A helical protein surface poses an awkward chemical problem. Its backbone is largely occupied with its own hydrogen bonds, and its exposed side chains can mix greasy, polar and charged groups within a few turns. Here a nanobody faces such a surface on the CRISPR-associated endoribonuclease Cas2 from Bacillales.

Target sequence: MIRVICYDVKDDKRRNKLFKFLKDYGQWVQYSVFELKCSDIEWIQVEHRLKSMLSGDDSLCVYQLCKSCTKKIHYDQKLSENLKEQQTNIM

Starting nanobody: QVQLVESGGGLVQAGGSLRLSCTASGYTSGIKVMAWYRQAPGKERELVAAISDGGTTGYADSVKGRFTISRDNTKNTVSLQMDSLKPEDTAVYYCNALQNDYRRRETYEFWGQGTQVTVSS

Computed backbone of the complex, before any changes:
């Protein structure tokens, strides 16, 4: 199960802060789109922190995908390669 | 500054119940999420239950259906009702609070000292 985070943040500084925060919980898919793998209980705290970074000019949309829906996600070849590269970390 | 004080821990037989309580004092304005964590000997601290100021709750799978978190915003108190306790629930339970500072766009985290819960078989 994953949550897809779609955001529209006007300010560059605020957007960079949001990006760095989301990197701790998930993978960057493409401009303004992250996929988070966190539990429902973790999400209560993560959602709160996300909202604290936003201003009235910003928007946030979250899609929660069940396990079966997550398996149906289609990535084009470029995105698939980028996601694999993000998972290639020194432990 | 926010101070968190837990109470209600103790020794109970398996199948029994306990109610934990945590009261926040000090500058409590802006506390958005209160939570209970627990840490058993030799294990990492884990999130057990959380509740937002709007009443949204969440539970770890291991306690779902047995534990109930509730919050009294007028007293700045969060409670954890623990029913059908198992020896696996034995741990130190910690109160946690997240507080927003909207002027600085920061989130502060506070912890209580912890209260011991021991479930005997």
């Amino acid at each position: 199960m994953i949550r897809v985070i779609c955001y529209d943040v006007k300010d560059d500084k605020r957007r960079n802060k949001l990006f760095k925060f989301l990197k701790d919980y998930g993978q960057w898919v493409q401009y303004s789109v992250f996929e988070l793998k966190c539990s429902d209980i973790e999400w209560i705290q993560v959602e709160h922190r996300l909202k604290s970074m936003l201003s009235g000019d910003d928007s946030l949309c979250v899609y929660q995908l069940c396990k079966s829906c997550t398996k149906k996600i289609h990535y084009d070849q470029k995105l698939s390669e980028n996601l694999k590269e993000q998972q290639t970390n020194i432990m | 500054q926010v101070q968190l004080v837990e109470s209600g821990g103790g020794l109970v037989q398996a199948g029994g119940s306990l109610r934990l309580s945590c009261t926040a004092s000090g500058y409590t304005s802006g506390i958005k999420v209160m939570a209970w964590y627990r840490q058993a000997p030799g294990k990492e601290r884990e999130l057990v239950a959380a509740i937002s100021d709007g009443g949204t709750t969440g539970y770890a799978d291991s306690v779902k259906g047995r534990f109930t978190i509730s919050r009294d915003n007028t007293k700045n108190t969060v409670s954890l009702q623990m029913d059908s306790l198992k020896p696996e629930d034995t741990a130190v339970y910690y109160c946690n609070a997240l507080q927003n500072d909207y002027r600085r766009r920061e989130t502060y985290e506070f912890w209580g000292q912890g209260t011991q819960v021991t479930v005997s078989s």

All structures and changes in binding are computed predictions, unconfirmed by measurement. Numbering runs sequentially along each chain, not by an antibody scheme, and residues belong to the binder unless marked as the target's. Each trial alters the parent sequence, the best design so far, and its substitutions are kept only where stated.

## Trial 1: positions 58 and 98

The starting nanobody cannot be placed reliably on the target, so its contacts are unknown. What do G58→S in the CDR2 loop and L98→E in CDR3 do? They are predicted to diminish binding. Placement remains uncertain, leaving no contacts to explain why.

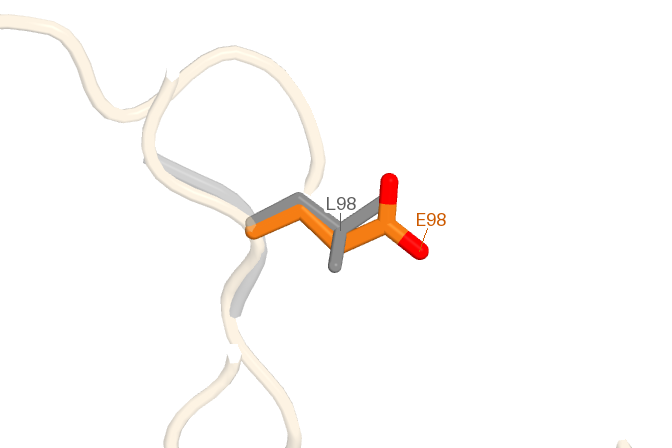
L98→E is overlaid with the old side chain gray and the new one orange; target residues, blue in close-ups, are too distant to draw. Dashes in these pictures mark polar contacts in a single prediction; the description keeps to bonds found in a majority of the models.

## Trial 2: positions 58 and 96

Still without known contacts, what about G58→D with N96→Y in CDR3? This pair is also predicted to diminish binding. It adds a charge and an aromatic ring, but without a dependable structure the cause is unclear.

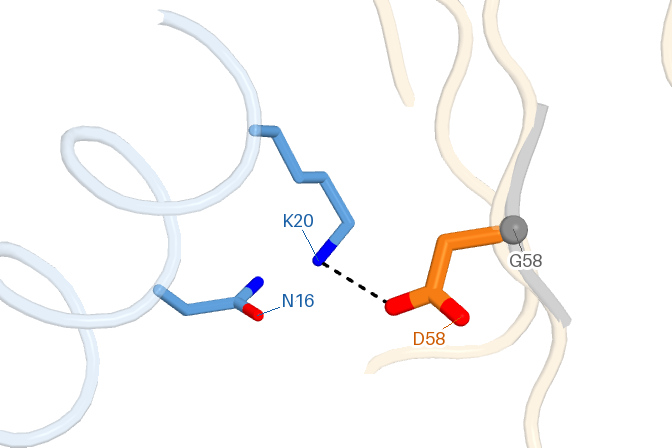
G58→D is overlaid near target N16 and K20.

## Trial 3: positions 59 and 98

What if Y59→F removes a hydroxyl from CDR2 while L98→S adds one to CDR3? Together they are predicted to boost binding, and both enter the parent sequence. A defined complex emerges, with S98 against target H48 and F59 grazing target I41. Neither substitution can be credited separately.

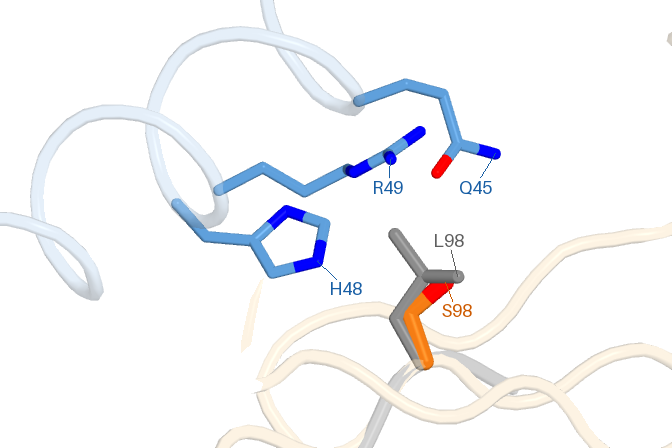
L98→S appears with target Q45, H48 and R49.

## Trial 4: positions 58 and 105

G58 skims target I41 and I44. In CDR3, R105 rests against target M53 and the similarly charged R14, while its backbone hydrogen-bonds to target K17. How do G58→A and R105→G fare? They are predicted to diminish binding sharply. The nanobody loses its defined position, and either change could be responsible.

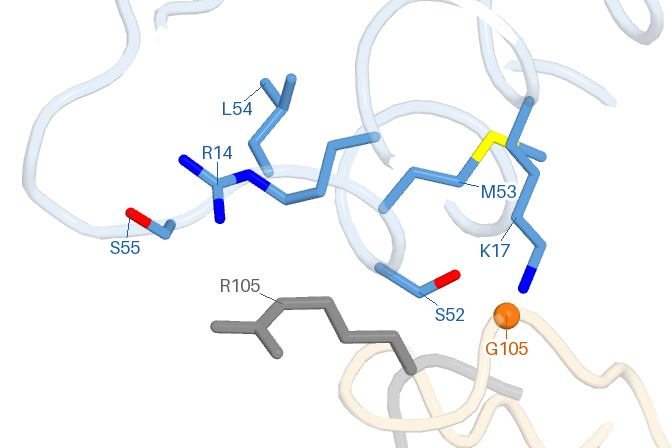
R105→G is overlaid on the earlier complex near target R14, K17 and M53.

## Trial 5: positions 52 and 102

S52 in CDR2 brushes target I44, and Y102 in CDR3 lies against target S52. What follows from S52→M and Y102→G? The pair is predicted to diminish binding greatly, and no reliable complex forms. Crowding by methionine and loss of the tyrosine ring are both plausible causes.

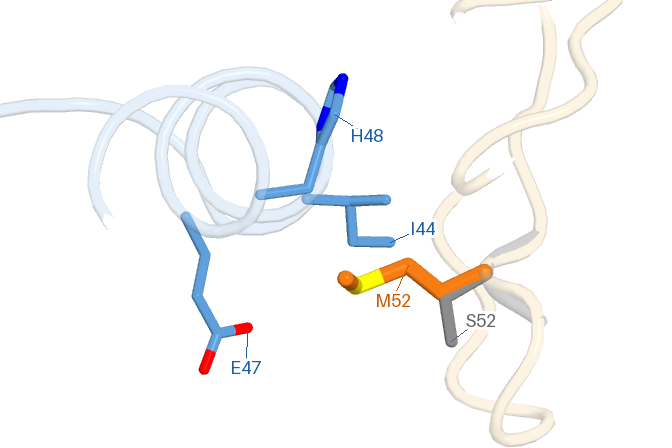
Binder S52→M is overlaid on the earlier complex near target I44, E47 and H48.

## Trial 6: positions 50 and 52

In CDR2, A50 nestles against target I41 and I44, while S52 just reaches the latter. What happens with A50→L and S52→N? Predicted binding is much diminished, and the placement becomes uncertain. Leucine suits isoleucines chemically, but there may be too little room for these larger side chains.

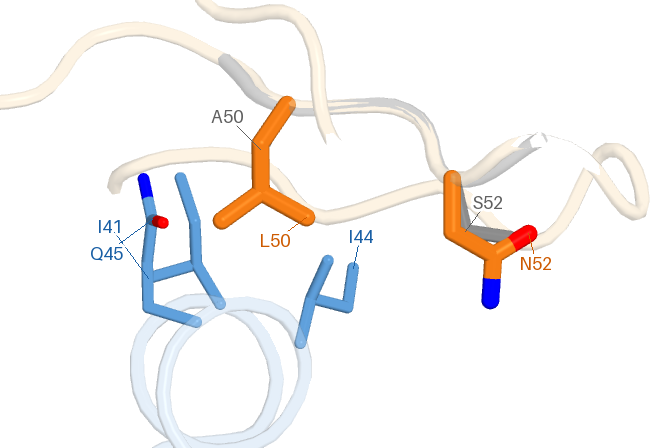
A50→L and S52→N are overlaid on the earlier complex near target I41, I44 and Q45.

## Trial 7: position 105

R105 contacts target R14, K17 and M53. What does R105→G do alone? It is predicted to diminish binding. The backbone bond to target K17 survives, but the side-chain packing disappears, as does a hydrogen bond from framework Y37 to target Q45. Those losses may outweigh any relief from charge repulsion. The steeper fall in trial 4 suggests that G58→A does additional harm.

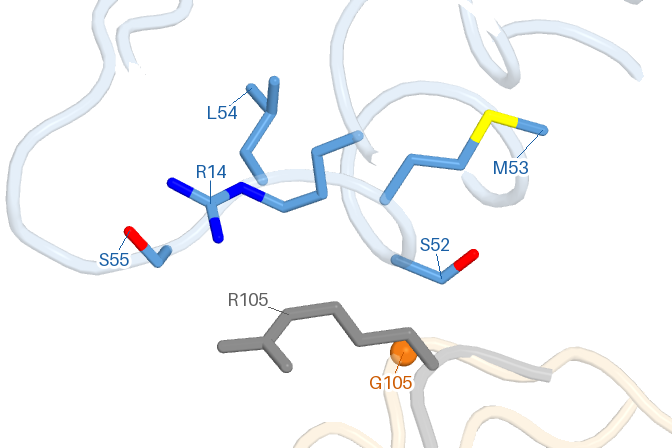
R105→G is shown beside target R14, S52 and M53.

## Trial 8: positions 52 and 105

Suppose R105→G comes with S52→D, replacing the serine that skims target I44: what then? The combination is predicted to boost binding, and both substitutions are carried forward. D52 lies against target H48 and hydrogen-bonds to it, while G105 retains the backbone bond to target K17. V33 gains packing with target Q45, and S98 leaves target H48. Only S52→D separates this variant from trial 7, so the aspartate makes the difference, probably because its carboxylate is a good acceptor for histidine.

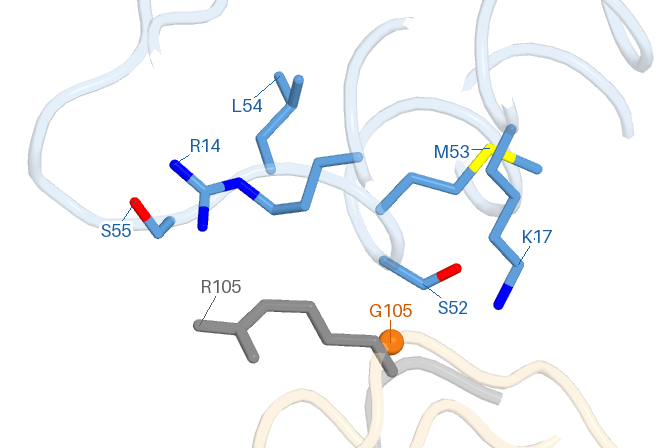
R105→G appears among target R14, K17 and M53.

## Trial 9: positions 56 and 101

T56 in CDR2 sits against target I44, whereas D101 in CDR3 has no consistent partner. What comes of T56→Y and D101→W? The two aromatic substitutions are predicted to diminish binding severely. No trustworthy arrangement remains, perhaps because one or both rings are too large to accommodate.

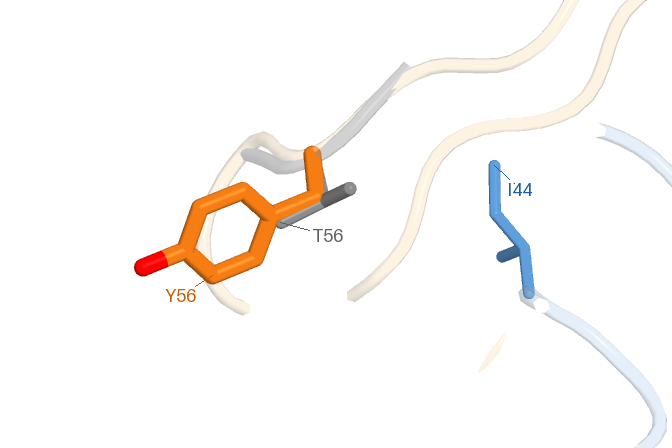
T56→Y is overlaid on the earlier complex beside target I44.

## Trial 10: positions 53 and 96

D53 in CDR2 lightly touches target H48, as N96 does target Q45. How do D53→E and N96→T turn out? Although chemically modest, they are predicted to diminish binding greatly. The complex becomes ill-defined, which the faint original contacts do not explain.

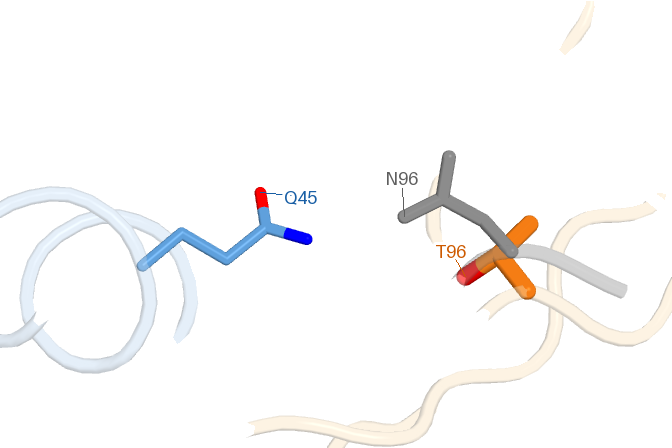
N96→T is shown with target Q45.

## Trial 11: positions 35 and 102

A35 in CDR1 grazes target Q45, and Y102 leans on target S52. What is the effect of A35→F with Y102→D? Binding is strongly diminished in the prediction. F35 presses against target Q45, and S98 gains packing and a hydrogen bond with target H48. However, D102 has no steady partner, V33 loses its packing with target Q45, and D52 loses its hold on target H48. The new contacts apparently cannot replace those lost.

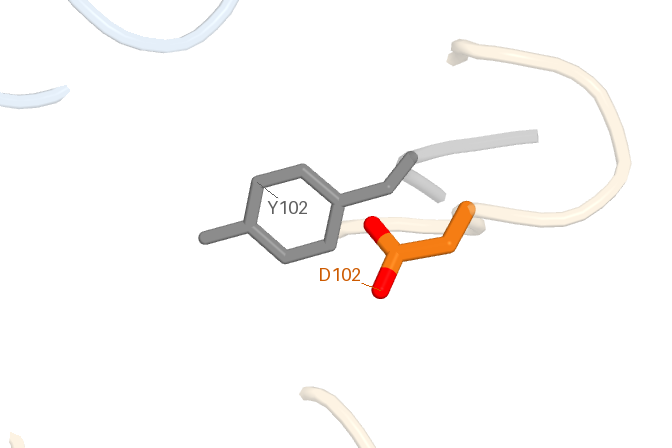
Y102→D is overlaid with no target residue near enough to draw.

## Trial 12: position 33

V33 in CDR1 fits against target I44, Q45 and H48. What does trimming it with V33→A do? This alone is predicted to diminish binding sharply, leaving no credible placement. Valine's branched side chain probably fills a space against the helix that alanine's methyl group cannot.

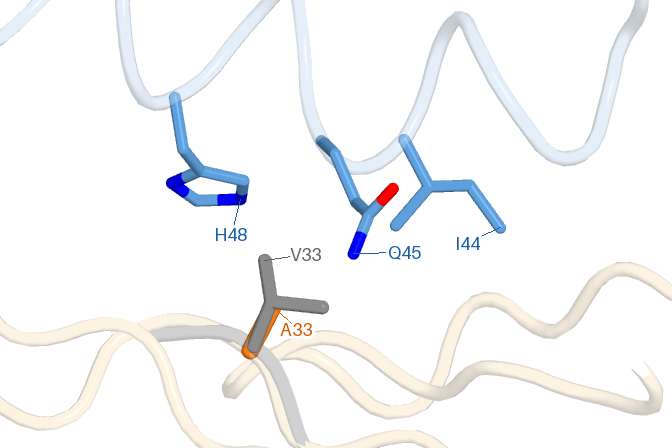
V33→A is overlaid on the earlier complex near target I44, Q45 and H48.

## Trial 13: positions 57 and 105

T57 in CDR2 brushes target I44, and the G105 backbone bonds to target K17. Where do T57→M and G105→I lead? They are predicted to diminish binding greatly, with no settled complex. Branched isoleucine might constrain the loop, although methionine could also be responsible.

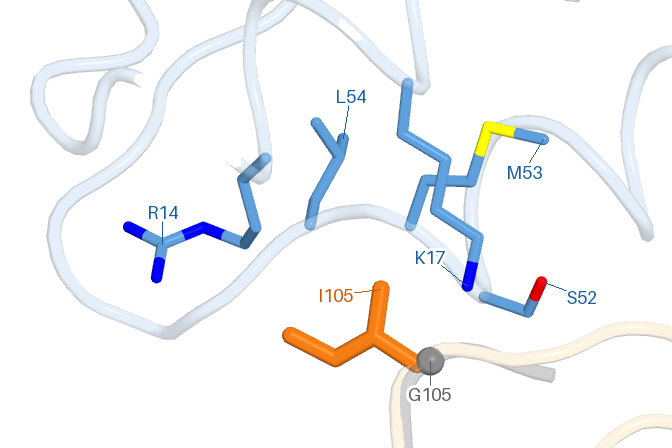
G105→I appears near target R14, K17 and M53.

## Trial 14: position 105

G105 bonds through its backbone to the positively charged target K17. What happens when G105→D adds a negative charge? Predicted binding is severely diminished, and the nanobody cannot be placed with confidence. Size alone is an unlikely cause, since arginine fits here in an earlier parent sequence. Aspartate may instead favor an unsuitable loop shape.

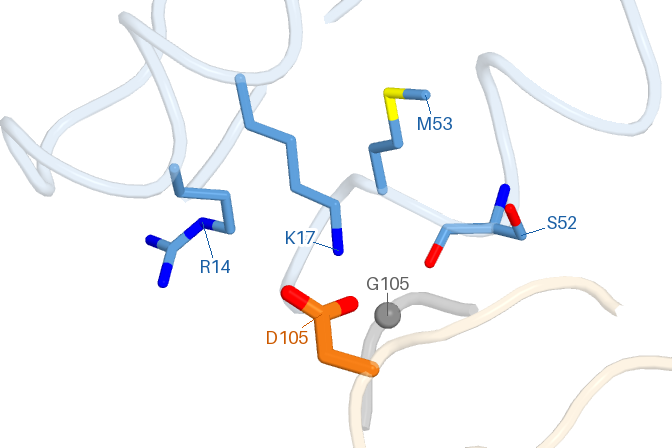
G105→D is drawn with target R14, K17 and M53.

## Trial 15: positions 52 and 100

D52 hydrogen-bonds to target H48, while N100 in CDR3 bonds to that histidine's backbone and rests against target S52. What do D52→L and N100→I bring? They are predicted to diminish binding steeply, and the interface is no longer defined. Neither new side chain can form hydrogen bonds, a likely cause, though their shares cannot be separated.

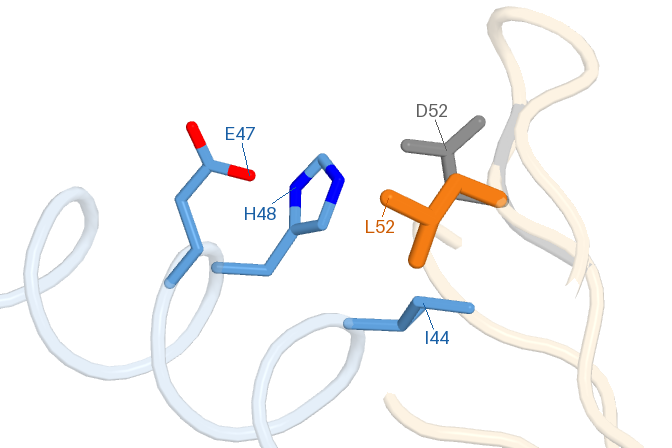
D52→L is overlaid on the earlier complex near target I44, E47 and H48.

## Trial 16: position 98

S98 now makes only glancing contact with target Q45. What if S98→L restores the starting residue? The reversal is predicted to boost binding and joins the parent sequence. L98 settles against target Q45 and R49, and N96 gains a hydrogen bond to target Q45. Leucine probably covers the hydrocarbon portions of those long polar side chains. Thus a substitution accepted as half of a pair need not be the best choice later.

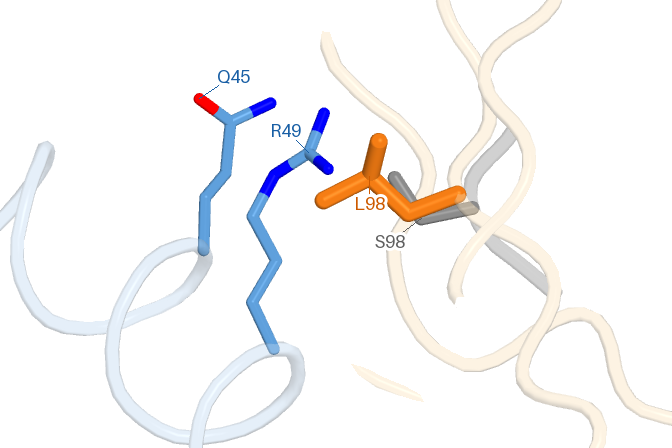
S98→L is shown with target Q45 and R49.

## Trial 17: positions 59 and 109

F59 skims target I41, and E109 in CDR3 forms a salt bridge with target R49. How does the design respond to F59→I and E109→S? The pair is predicted to diminish binding. I59 keeps the light contact, but S109 only grazes target R49, and A50 loses its packing with target I41 and I44. Both the missing charge pair and the looser packing may contribute.

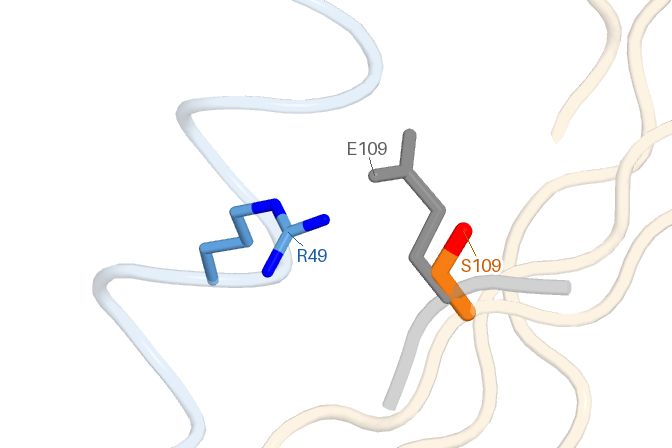
E109→S appears beside target R49.

## Trial 18: position 57

T57 just reaches target I44. What does removing a methyl group through T57→S do? Predicted binding is essentially unchanged, so the parent sequence keeps threonine. Serine makes the same faint contact, suggesting that the methyl contributes little.

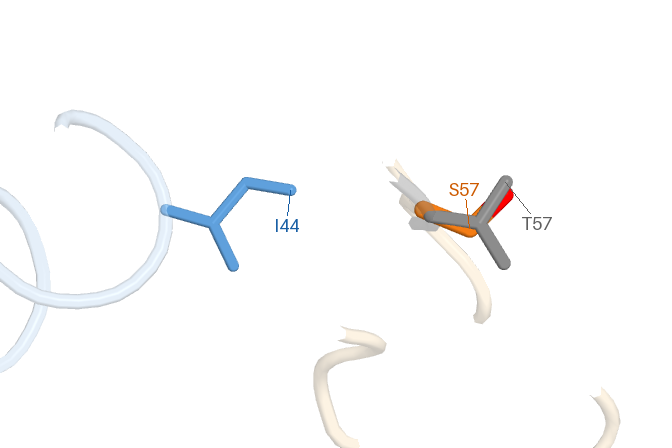
T57→S is drawn near target I44.

## Trial 19: positions 96 and 102

N96 hydrogen-bonds to target Q45, and Y102 now lies across target K51 and S52. What results from N96→Q and Y102→N? Together they are predicted to diminish binding. Q96 preserves the hydrogen bond, but N102 merely brushes target S52. Lost ring packing seems the likelier cause, although neither substitution is tested alone.

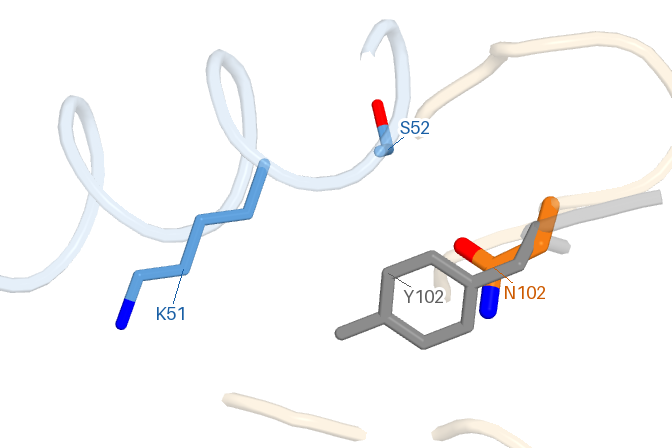
Y102→N is shown with target K51 and S52.

The best design overall comes from trial 16. It carries S52→D, Y59→F and R105→G, which together are predicted to boost binding greatly over the start. Confidence in its modelled interface is moderate.

Final nanobody: QVQLVESGGGLVQAGGSLRLSCTASGYTSGIKVMAWYRQAPGKERELVAAIDDGGTTGFADSVKGRFTISRDNTKNTVSLQMDSLKPEDTAVYYCNALQNDYRRGETYEFWGQGTQVTVSS

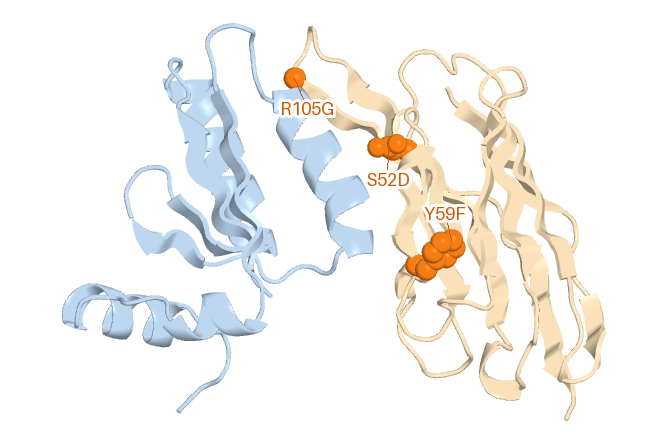
The final complex shows the target in pale blue and the binder in pale orange, with side chains that differ from the start as orange spheres.

The predictions favor compact side chains over the target's hydrophobic I41 and I44. Binder V33, A50 and T56 cover this patch alongside framework L47, and the case for valine at 33 rests on a single substitution. Further along the helix, they favor hydrogen-bonding partners: Y37 and N96 for target Q45, D52 for target H48, and N100 for that histidine's backbone. K32 also lies against target H48, and leucine is preferred to serine at binder position 98.

Around this center, the model pairs acidic E106 and E109 with target K17 and R49, lays aromatic Y102 across target K51 and S52, and bonds T107 to target S52. Position 105 reaches target K17 through its backbone. Glycine serves there alongside D52, but is not favored over arginine when introduced alone.

The predictions argue most directly against alanine at binder position 33 and aspartate at 105. With less certainty, because the substitutions come in pairs, they discourage replacing G58, adding bulk at 50 or 56, making 52 and 100 hydrophobic, and removing the ring at 102 or the charge at 109.